Client: How does this antibody Fv sit on its target, a bacterial ArsR family transcriptional regulator?

Target: MINKRILDINKALSNATRINILKWLKDPEGNFPPHKDLGHFNDGVCGQNIQIKSGLSQPTISHYLSGMHRAGLLISTRHGKWTYFKRNEKVIKEYLNTLHQEL

Starting design: VH: EVQLVQSGAEVKKPGSSVKVSCKASGGTFRNSAFSWVRQAPGQGLEWMGGILPFYDKTNYAQKFQGRVTITADESTSTAYMELSSLRSEDTAVYYCARTESVGSYIYSWGQGTLVTVSS VL: NFMLTQPHSVSESPGKTVTISCTRSSGSIDDYYVYWYQQRPGSAPTTVIYRDDKLASGVPDRFSGSIDSSSNSASLTISGLKTEDEADYYCQSEDSNGIPLVFGGGTKLTVL

Modelled complex:
């Protein structure tokens, strides 16, 4: 049976940019410049970098990232005044496995 | 150490253009953003625009849109600012500023380039 | 867009403490970092404070930055004033995505 989480993920992924965000976050070092202070992507990519790469407005990207986080696709971490996003690999794996089994 | 070295002072006539260079050393050029900030005599600092070489994207302050062109050459680690249709009120010191790829923290300033516009 | 308002000038005696304010006109200062720059006459600015309260490399710890959420303002505090601290000081902040770079009008510090 398809549950509410799967439907929420389907809705979150019904947009090319939101799919691209997951793809970009699969290879942060290939898609984004490193953070000066952190020097690594262990907690993901700052929302501002994602907005810049997307070419979309900040309110649009903020809305997208919030929806993807609420759907469980992203993990957010706050460092100071900036929020960093990375893929929730467990949720993505469970989603793909569910689709494979049910469809 | 990160350093920014700008081209020398220029004297220009109204209606002409000026192109100021900013050579960066230290760090990885494409991983930074470069902004241009000017200061008229006795006045404060005014952001003109910037470039993000990693993304090949530029942003311009509305006041300068249509007159300013900002470019970068990764092979020479040099950023450029060109201001066209010069007026006497464009007389200022022009600074290049190196920031992180995100945010607005200027961690390195160029020495400044005086551009004088007079007939 | 937003503005950053600084006093035009401040003065204080050597050895004393001075505070320079920087008030943000719109948007919460708790959501946007503030930076401080020192500019001595005839010189380029140099960074003294980044991300609200962190000292830039080589800056004496008698410089400090702080945020006051209730007044929507930032402050640069210089204790143990020295004559070499006489300079113009600019605050700077950001909007969403770090642009535009917005500067305060600048504060001339005189050490008497």
């Amino acid at each position: 049976m398809i549950n509410k989480r799967i439907l929420d993920i389907n809705k979150a992924l019904s947009n090319a940019t939101r799919i691209n965000i997951l793809k970009w976050l699969k290879d942060p070092e290939g898609n984004f410049p490193p953070h000066k202070d952190l020097g690594h992507f262990n907690d993901g990519v700052c929302g501002q970098n994602i907005q810049i790469k997307s070419g979309l407005s900040q309110p649009t990207i903020s809305h997208y990232l919030s929806g993807m986080h609420r759907a469980g696709l992203l993990i957010s971490t706050r460092h100071g005044k900036w929020t960093y996003f990375k893929r929730n690999e467990k949720v993505i794996k469970e989603y793909l496995n569910t689709l494979h089994q049910e469809l | 150490e990160v350093q920014l070295v700008q081209s020398g002072a220029e004297v220009k006539k109204p209606g002409s253009s000026v192109k100021v260079s900013c050579k960066a050393s230290g760090g990885t050029f494409r991983n930074s953003a470069f902004s241009w900030v000017r200061q008229a005599p006795g006045q404060g600092l005014e952001w003109m625009g910037g470039i993000l070489p990693f993304y090949d994207k530029t942003n311009y302050a509305q006041k300068f849109q249509g007159r300013v062109t900002i470019t970068a050459d990764e092979s020479t680690s040099t950023a450029y600012m060109e201001l066209s249709s010069l007026r006497s009120e464009d007389t200022a010191v022009y600074y290049c500023a190196r920031t992180e790829s995100v945010g607005s923290y200027i961690y390195s300033w160029g020495q400044g380039t005086l551009v004088t516009v007079s007939s | 867009n937003f503005m950053l308002t600084q006093p035009h000038s401040v003065s204080e005696s050597p050895g004393k403490t001075v505070t320079i304010s920087c008030t943000r006109s719109s948007g919460s200062i708790d959501d946007y970092y503030v930076y401080w720059y020192q500019q001595r006459p005839g010189s380029a600015p140099t960074t003294v404070i980044y991300r609200d309260d962190k000292l830039a490399s080589g800056v004496p710890d008698r410089f400090s930055g702080s945020i006051d959420s209730s007044s929507n303002s930032a402050s640069l505090t210089i204790s143990g004033l020295k004559t070499e601290d006489e300079a113009d000081y600019y605050c700077q902040s950001e909007d969403s995505n770090g642009i535009p770079l917005v500067f305060g009008g600048g504060t001339k510090l005189t050490v008497l």

Consultant: No firm contacts can be given for the start. The target surface to watch spans the Phe32 to Asp37 loop, the helix around Ile52, and the stretch from Arg78 to Trp82. All structures and outcomes here are computed, not measured. H: and L: mark the binder's heavy and light chains, and unprefixed residues are the target's. Numbering is sequential along each chain.

Client: What does L:Tyr32Phe + L:Gly98Pro do?

Consultant: Neither original residue has a consistent target contact. The pair ranks higher and becomes the reference, the design to beat. The L:Phe32 backbone hydrogen-bonds to Lys81, and L:Pro98 rests against Gln48 and Ile52. Proline may stiffen its loop while adding nonpolar surface, but the two edits cannot be separated.

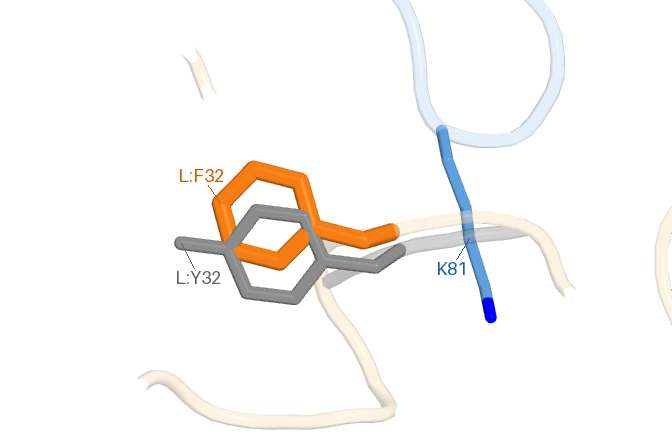
L:Tyr32Phe beside Lys81, with the old side chain gray, the new one orange and the target blue. These views use one predicted model apiece and draw its polar contacts as dashes; only those that persist from model to model count as bonds in the text.

Client: And H:Leu52Trp + L:Asp30Trp?

Consultant: H:Leu52 lies against Ile52, and L:Asp30 grazes Lys81. The ranking hardly moves, so the reference stays. H:Trp52 still meets Ile52, the L:Trp30 backbone bonds to Lys81, and H:Tyr55 reaches Phe32. The extra bulk seems tolerated without benefit.

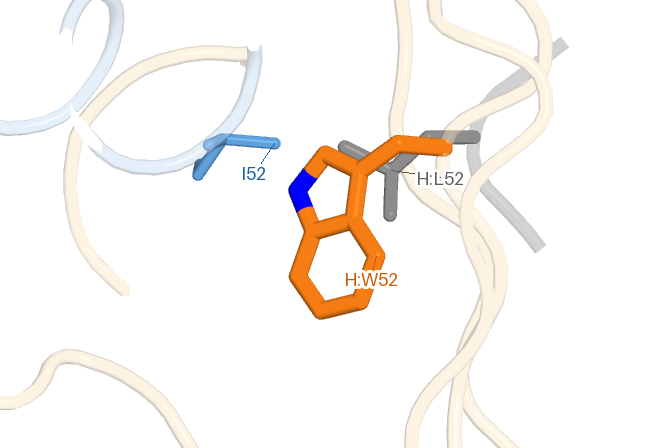
H:Leu52Trp beside the target's Ile52.

Client: What about H:Val102Gly?

Consultant: This CDR-H3 valine sits against Cys46, Gln48, Asn49 and Trp82. The variant is predicted to bind more tightly and is carried forward. Glycine only brushes the target, but H:Glu100 now meets Trp82, L:Tyr33 meets Gly80, and the H:Ser101 backbone bonds to Asn49. Removing the side chain may let its neighbors settle closer in this version of the loop.

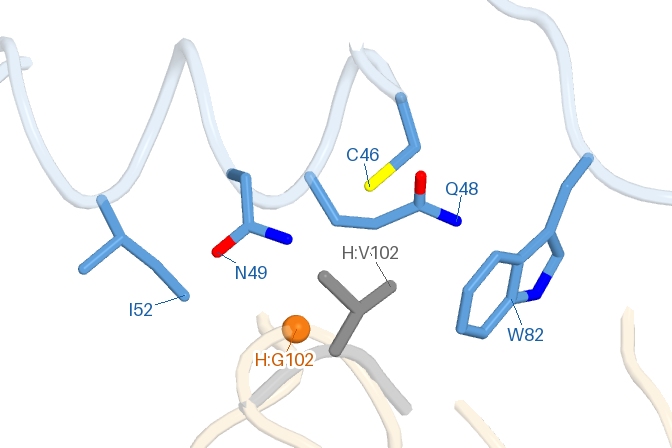
H:Val102Gly among Cys46, Gln48, Asn49, Ile52 and Trp82.

Client: How does H:Glu100Asp + L:Asp30Gly fare?

Consultant: H:Glu100 touches Lys36 and Trp82 and bonds to the Lys36 backbone, near the like-charged Asp37. L:Asp30 grazes Lys81. This round ranks far lower. H:Asp100 keeps only the Lys36 packing, and although the L:Gly30 backbone bonds to Lys81, H:Lys57 loses Ile52 and H:Ser101 its Asn49 bond. Shorter reach or a looser CDR-L1 could be responsible.

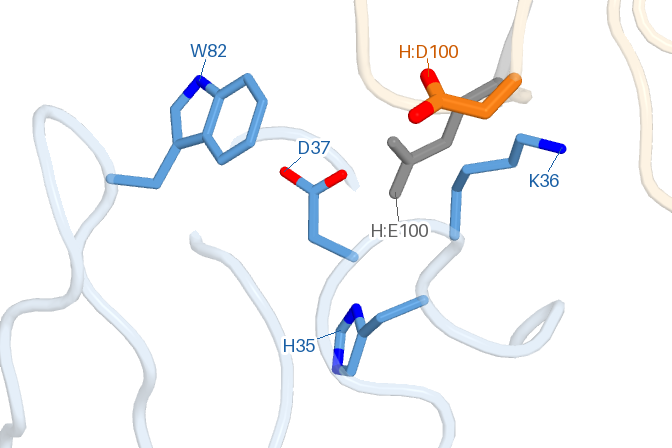
H:Glu100Asp with His35, Lys36, Asp37 and Trp82.

Client: What of H:Tyr107Glu + L:Asp30Gly + L:Phe32Asp + L:Tyr33Asn?

Consultant: H:Tyr107 leans on Lys36. All three light-chain residues reach Lys81, with L:Tyr33 also covering Gly80 and Trp82. The calculation strongly disfavors the set. No reliable pose emerges, plausibly because three aromatic rings give way to small or charged groups.

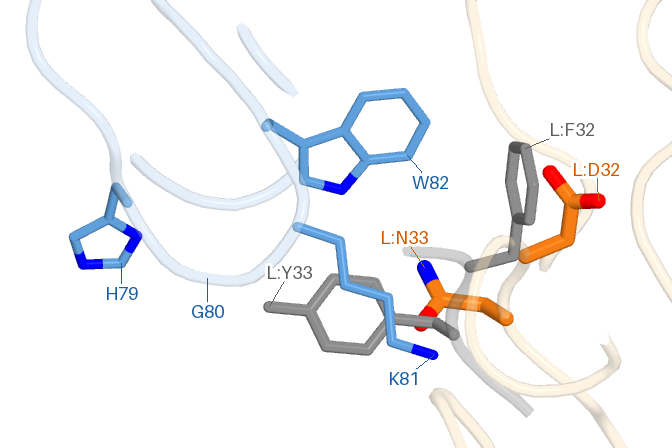
L:Tyr33Asn + L:Phe32Asp near His79, Gly80, Lys81 and Trp82.

Client: And H:Glu100Lys alone?

Consultant: The glutamate holds Lys36 and Trp82. With lysine, binding is predicted to be far weaker, and the binder's placement is uncertain. A positive charge might suit Asp37, but repulsion from Lys36 and loss of the acidic group probably matter more.

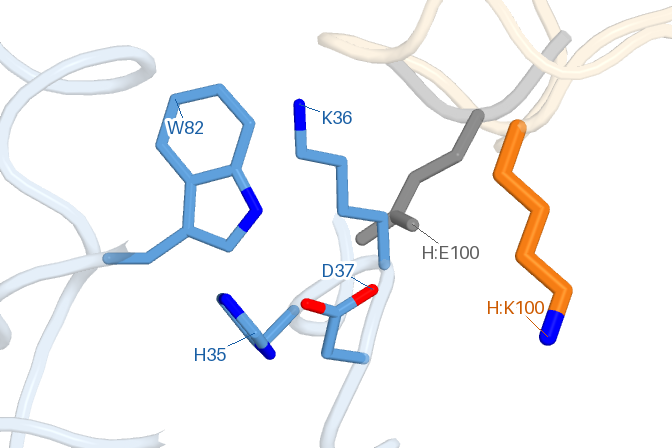
H:Glu100Lys with His35, Lys36, Asp37 and Trp82.

Client: What happens with L:Asp31Asn + L:Pro98Glu?

Consultant: L:Asp31 skims Arg78 and Lys81, while L:Pro98 rests on Gln48 and Ile52. The pair ranks far below the reference. L:Asn31 skims only Lys81, L:Glu98 finds no lasting partner, and H:Ser101 loses its Asn49 bond. Lost proline packing is a plausible cause, though removing an acid near two basic residues may contribute.

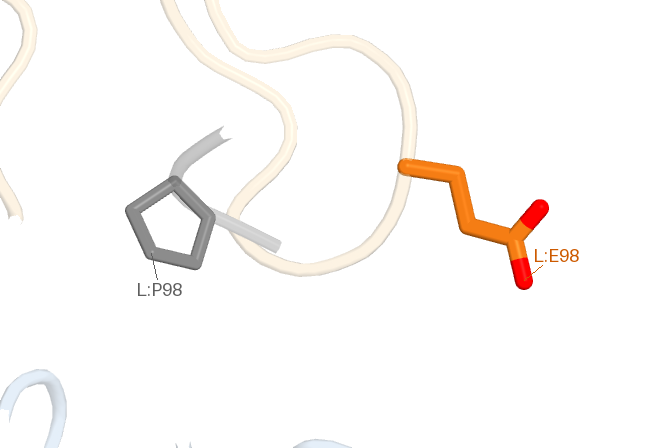
L:Pro98Glu, with the old binder laid onto the new pose and no target residue close enough to draw.

Client: How about H:Lys57Val + H:Gly103Met + L:Phe32Ala + L:Asp52Tyr?

Consultant: H:Lys57 contacts Ile52, and H:Gly103 just reaches Trp82. Lys81 bonds to the L:Phe32 backbone and forms a salt bridge with L:Asp52. Predicted binding is much weaker, with no dependable pose. The missing salt bridge or crowding near Trp82 might explain it.

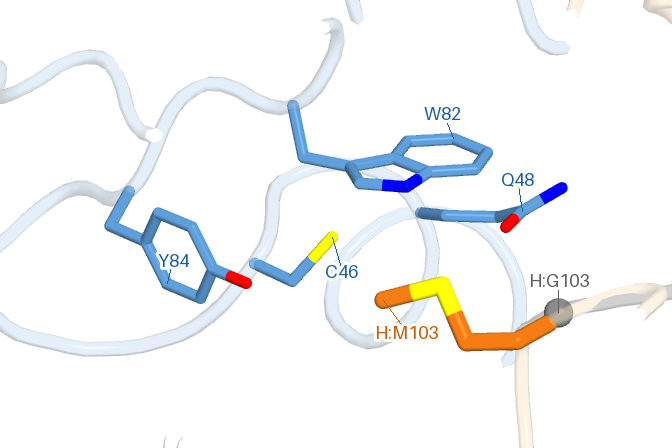
H:Gly103Met among Cys46, Gln48, Trp82 and Tyr84.

Client: And H:Phe54Met + L:Asp31Asn + L:Glu94Ala + L:Ser96Arg?

Consultant: H:Phe54 covers Asn31, Phe32 and Pro33, and L:Asp31 skims Arg78 and Lys81. L:Glu94 hydrogen-bonds to Trp82, and L:Ser96 touches Gln58. This combination is heavily disfavored and cannot be placed with confidence. Losing the ring or the Trp82 bond could each be costly.

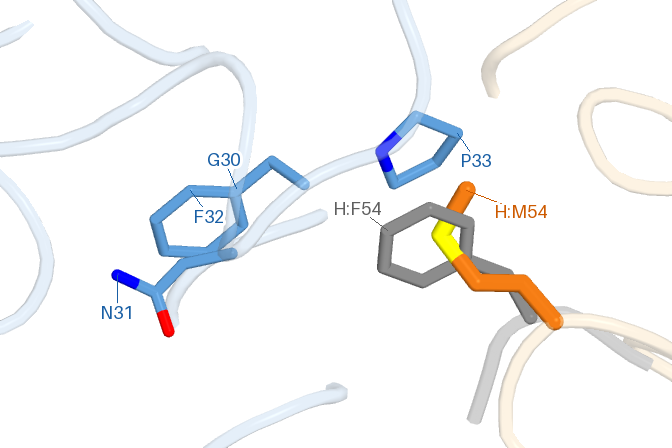
H:Phe54Met laid onto the earlier pose, by Gly30, Asn31, Phe32 and Pro33.

Client: What does H:Asn31Asp + H:Tyr55Ala + H:Ser101Thr + L:Arg51Leu give?

Consultant: All three heavy-chain residues touch Pro33, and H:Tyr55 and H:Ser101 also bond to Asn49. L:Arg51 pairs with Asp37. The variant ranks much lower. Its pose is unresolved, so lost ring packing and lost charge pairing are only candidate reasons.

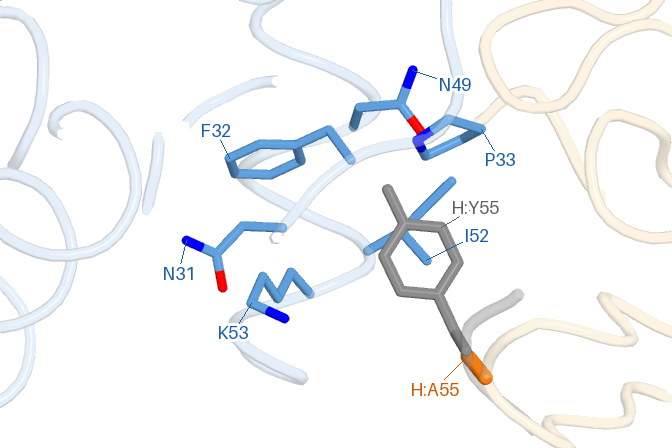
H:Tyr55Ala laid onto the earlier pose, near Pro33, Asn49, Ile52 and Lys53.

Client: And H:Tyr55Asn by itself?

Consultant: This CDR-H2 tyrosine lies across Pro33, Ile52 and Lys53 and hydrogen-bonds to Asn49. The edit is predicted to weaken binding greatly, leaving no trustworthy pose. Asparagine can form hydrogen bonds but is probably too small to span loop and helix.

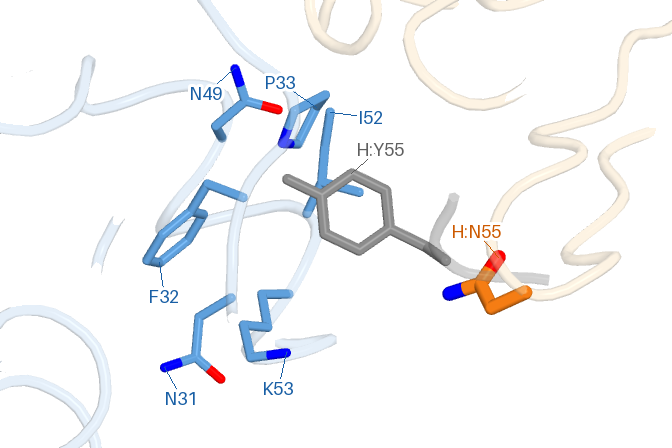
H:Tyr55Asn laid onto the earlier pose, near Pro33, Asn49, Ile52 and Lys53.

Client: What about H:Glu100Asp + H:Gly102Val + H:Ser104Phe + L:Phe32Tyr?

Consultant: H:Glu100 holds Lys36 and Trp82, H:Gly102 brushes the helix and Trp82, H:Ser104 has no stable partner, and the L:Phe32 backbone bonds to Lys81. The calculation favors this set, making it the reference.

H:Val102 presses on Gln48, Asn49, Ile52 and Trp82, while H:Phe104 grazes Gln48 and Trp82. H:Asp100 keeps the Lys36 packing, and L:Tyr32 the Lys81 bond. H:Tyr105 gains Lys36, L:Asn97 bonds to Gln51, H:Ser101 trades its backbone bond to Asn49 for another hydrogen bond there, and H:Lys57 stops packing against Ile52.

Valine earlier ranks below glycine, and H:Asp100 appears in a disfavored pair, so context seems to matter. CDR-H3 may settle differently around the phenylalanine, but no edit is isolated.

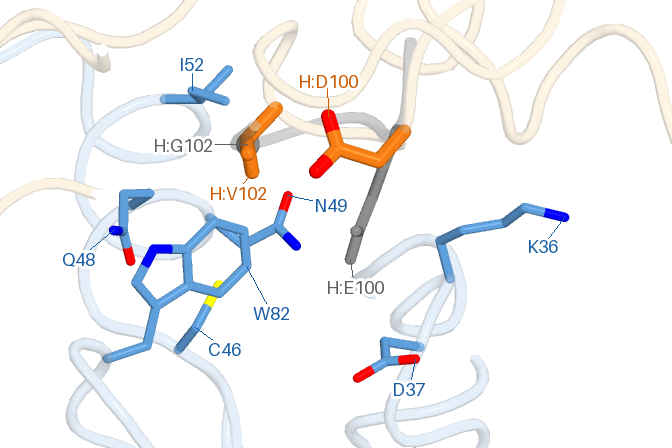
H:Gly102Val + H:Glu100Asp with Lys36, Asp37, Gln48, Asn49, Ile52 and Trp82.

Client: How does H:Lys57Trp do?

Consultant: The lysine now bonds to the Ile52 backbone. Tryptophan ranks lower. It makes no persistent contact, and H:Tyr55 swaps its Asn49 bond for one to the target's Asn31 backbone. A slender, flexible donor probably fits better here.

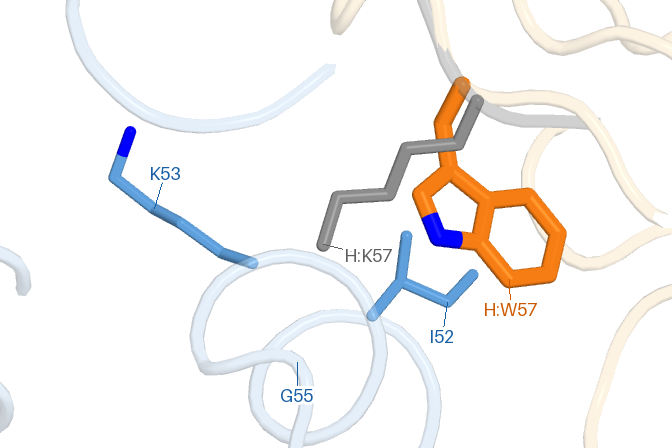
H:Lys57Trp near Ile52, Lys53 and Gly55.

Client: What comes of H:Asp100Gly?

Consultant: The aspartate lies against Lys36. With glycine, the design is predicted to bind far more weakly and has no settled pose. Removing the acid beside Lys36, and perhaps loosening CDR-H3, is the likely reason.

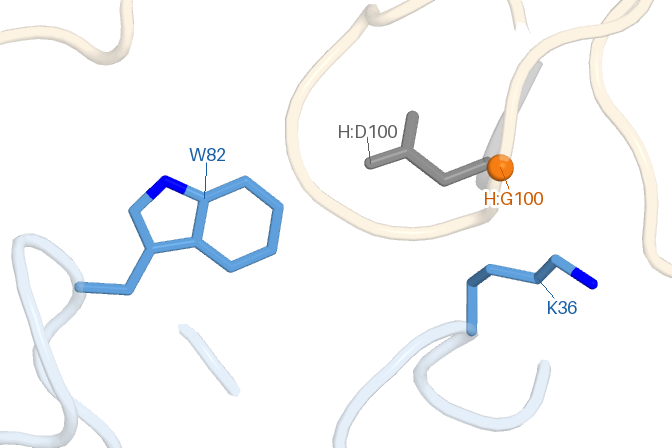
H:Asp100Gly laid onto the earlier pose, near Lys36 and Trp82.

Client: And L:Asp31Trp + L:Arg51Lys?

Consultant: L:Asp31 forms a salt bridge with Arg78, as L:Arg51 does with Asp37. Predicted binding is about unchanged, and the reference stands. L:Lys51 preserves its bridge, while L:Trp31 only skims Arg78 and Lys81. Either positive side chain seems to serve Asp37, and the Arg78 bridge looks dispensable.

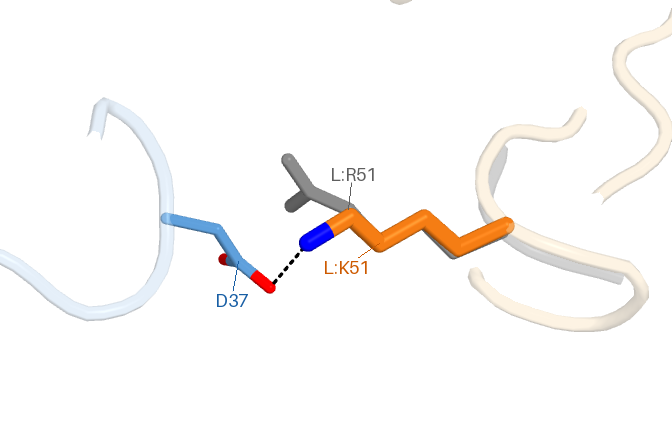
L:Arg51Lys beside Asp37.

Client: Which design ranks highest overall?

Consultant: The reference from round twelve: VH: EVQLVQSGAEVKKPGSSVKVSCKASGGTFRNSAFSWVRQAPGQGLEWMGGILPFYDKTNYAQKFQGRVTITADESTSTAYMELSSLRSEDTAVYYCARTDSVGFYIYSWGQGTLVTVSS VL: NFMLTQPHSVSESPGKTVTISCTRSSGSIDDYYVYWYQQRPGSAPTTVIYRDDKLASGVPDRFSGSIDSSSNSASLTISGLKTEDEADYYCQSEDSNPIPLVFGGGTKLTVL

It ranks far above the start, with a confidently predicted interface. It differs by H:Glu100Asp + H:Ser104Phe + L:Gly98Pro, since H:Val102 and L:Tyr32 are back as they began.

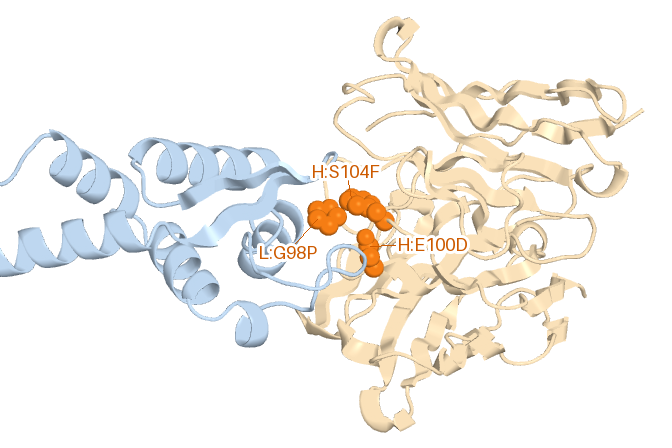
The whole final complex, with the target pale blue, the binder pale orange and side chains that differ from the start as orange spheres.

Client: What does this target want from a binder?

Consultant: The predictions most clearly favor tyrosine at H:55, spanning Pro33 and the Ile52 helix, and an acid at H:100 beside Lys36. They also prefer lysine to tryptophan at H:57, while the choice of glycine or valine at H:102 seems to depend on its neighbors.

Combined edits point less firmly to proline at L:98 against the helix, aromatic rings at H:54, H:107 and L:33, a positive charge at L:51 for Asp37, and acids at L:52 and L:94 for Lys81 and Trp82. The clearest things to avoid are a small side chain at H:55 and lysine or glycine at H:100.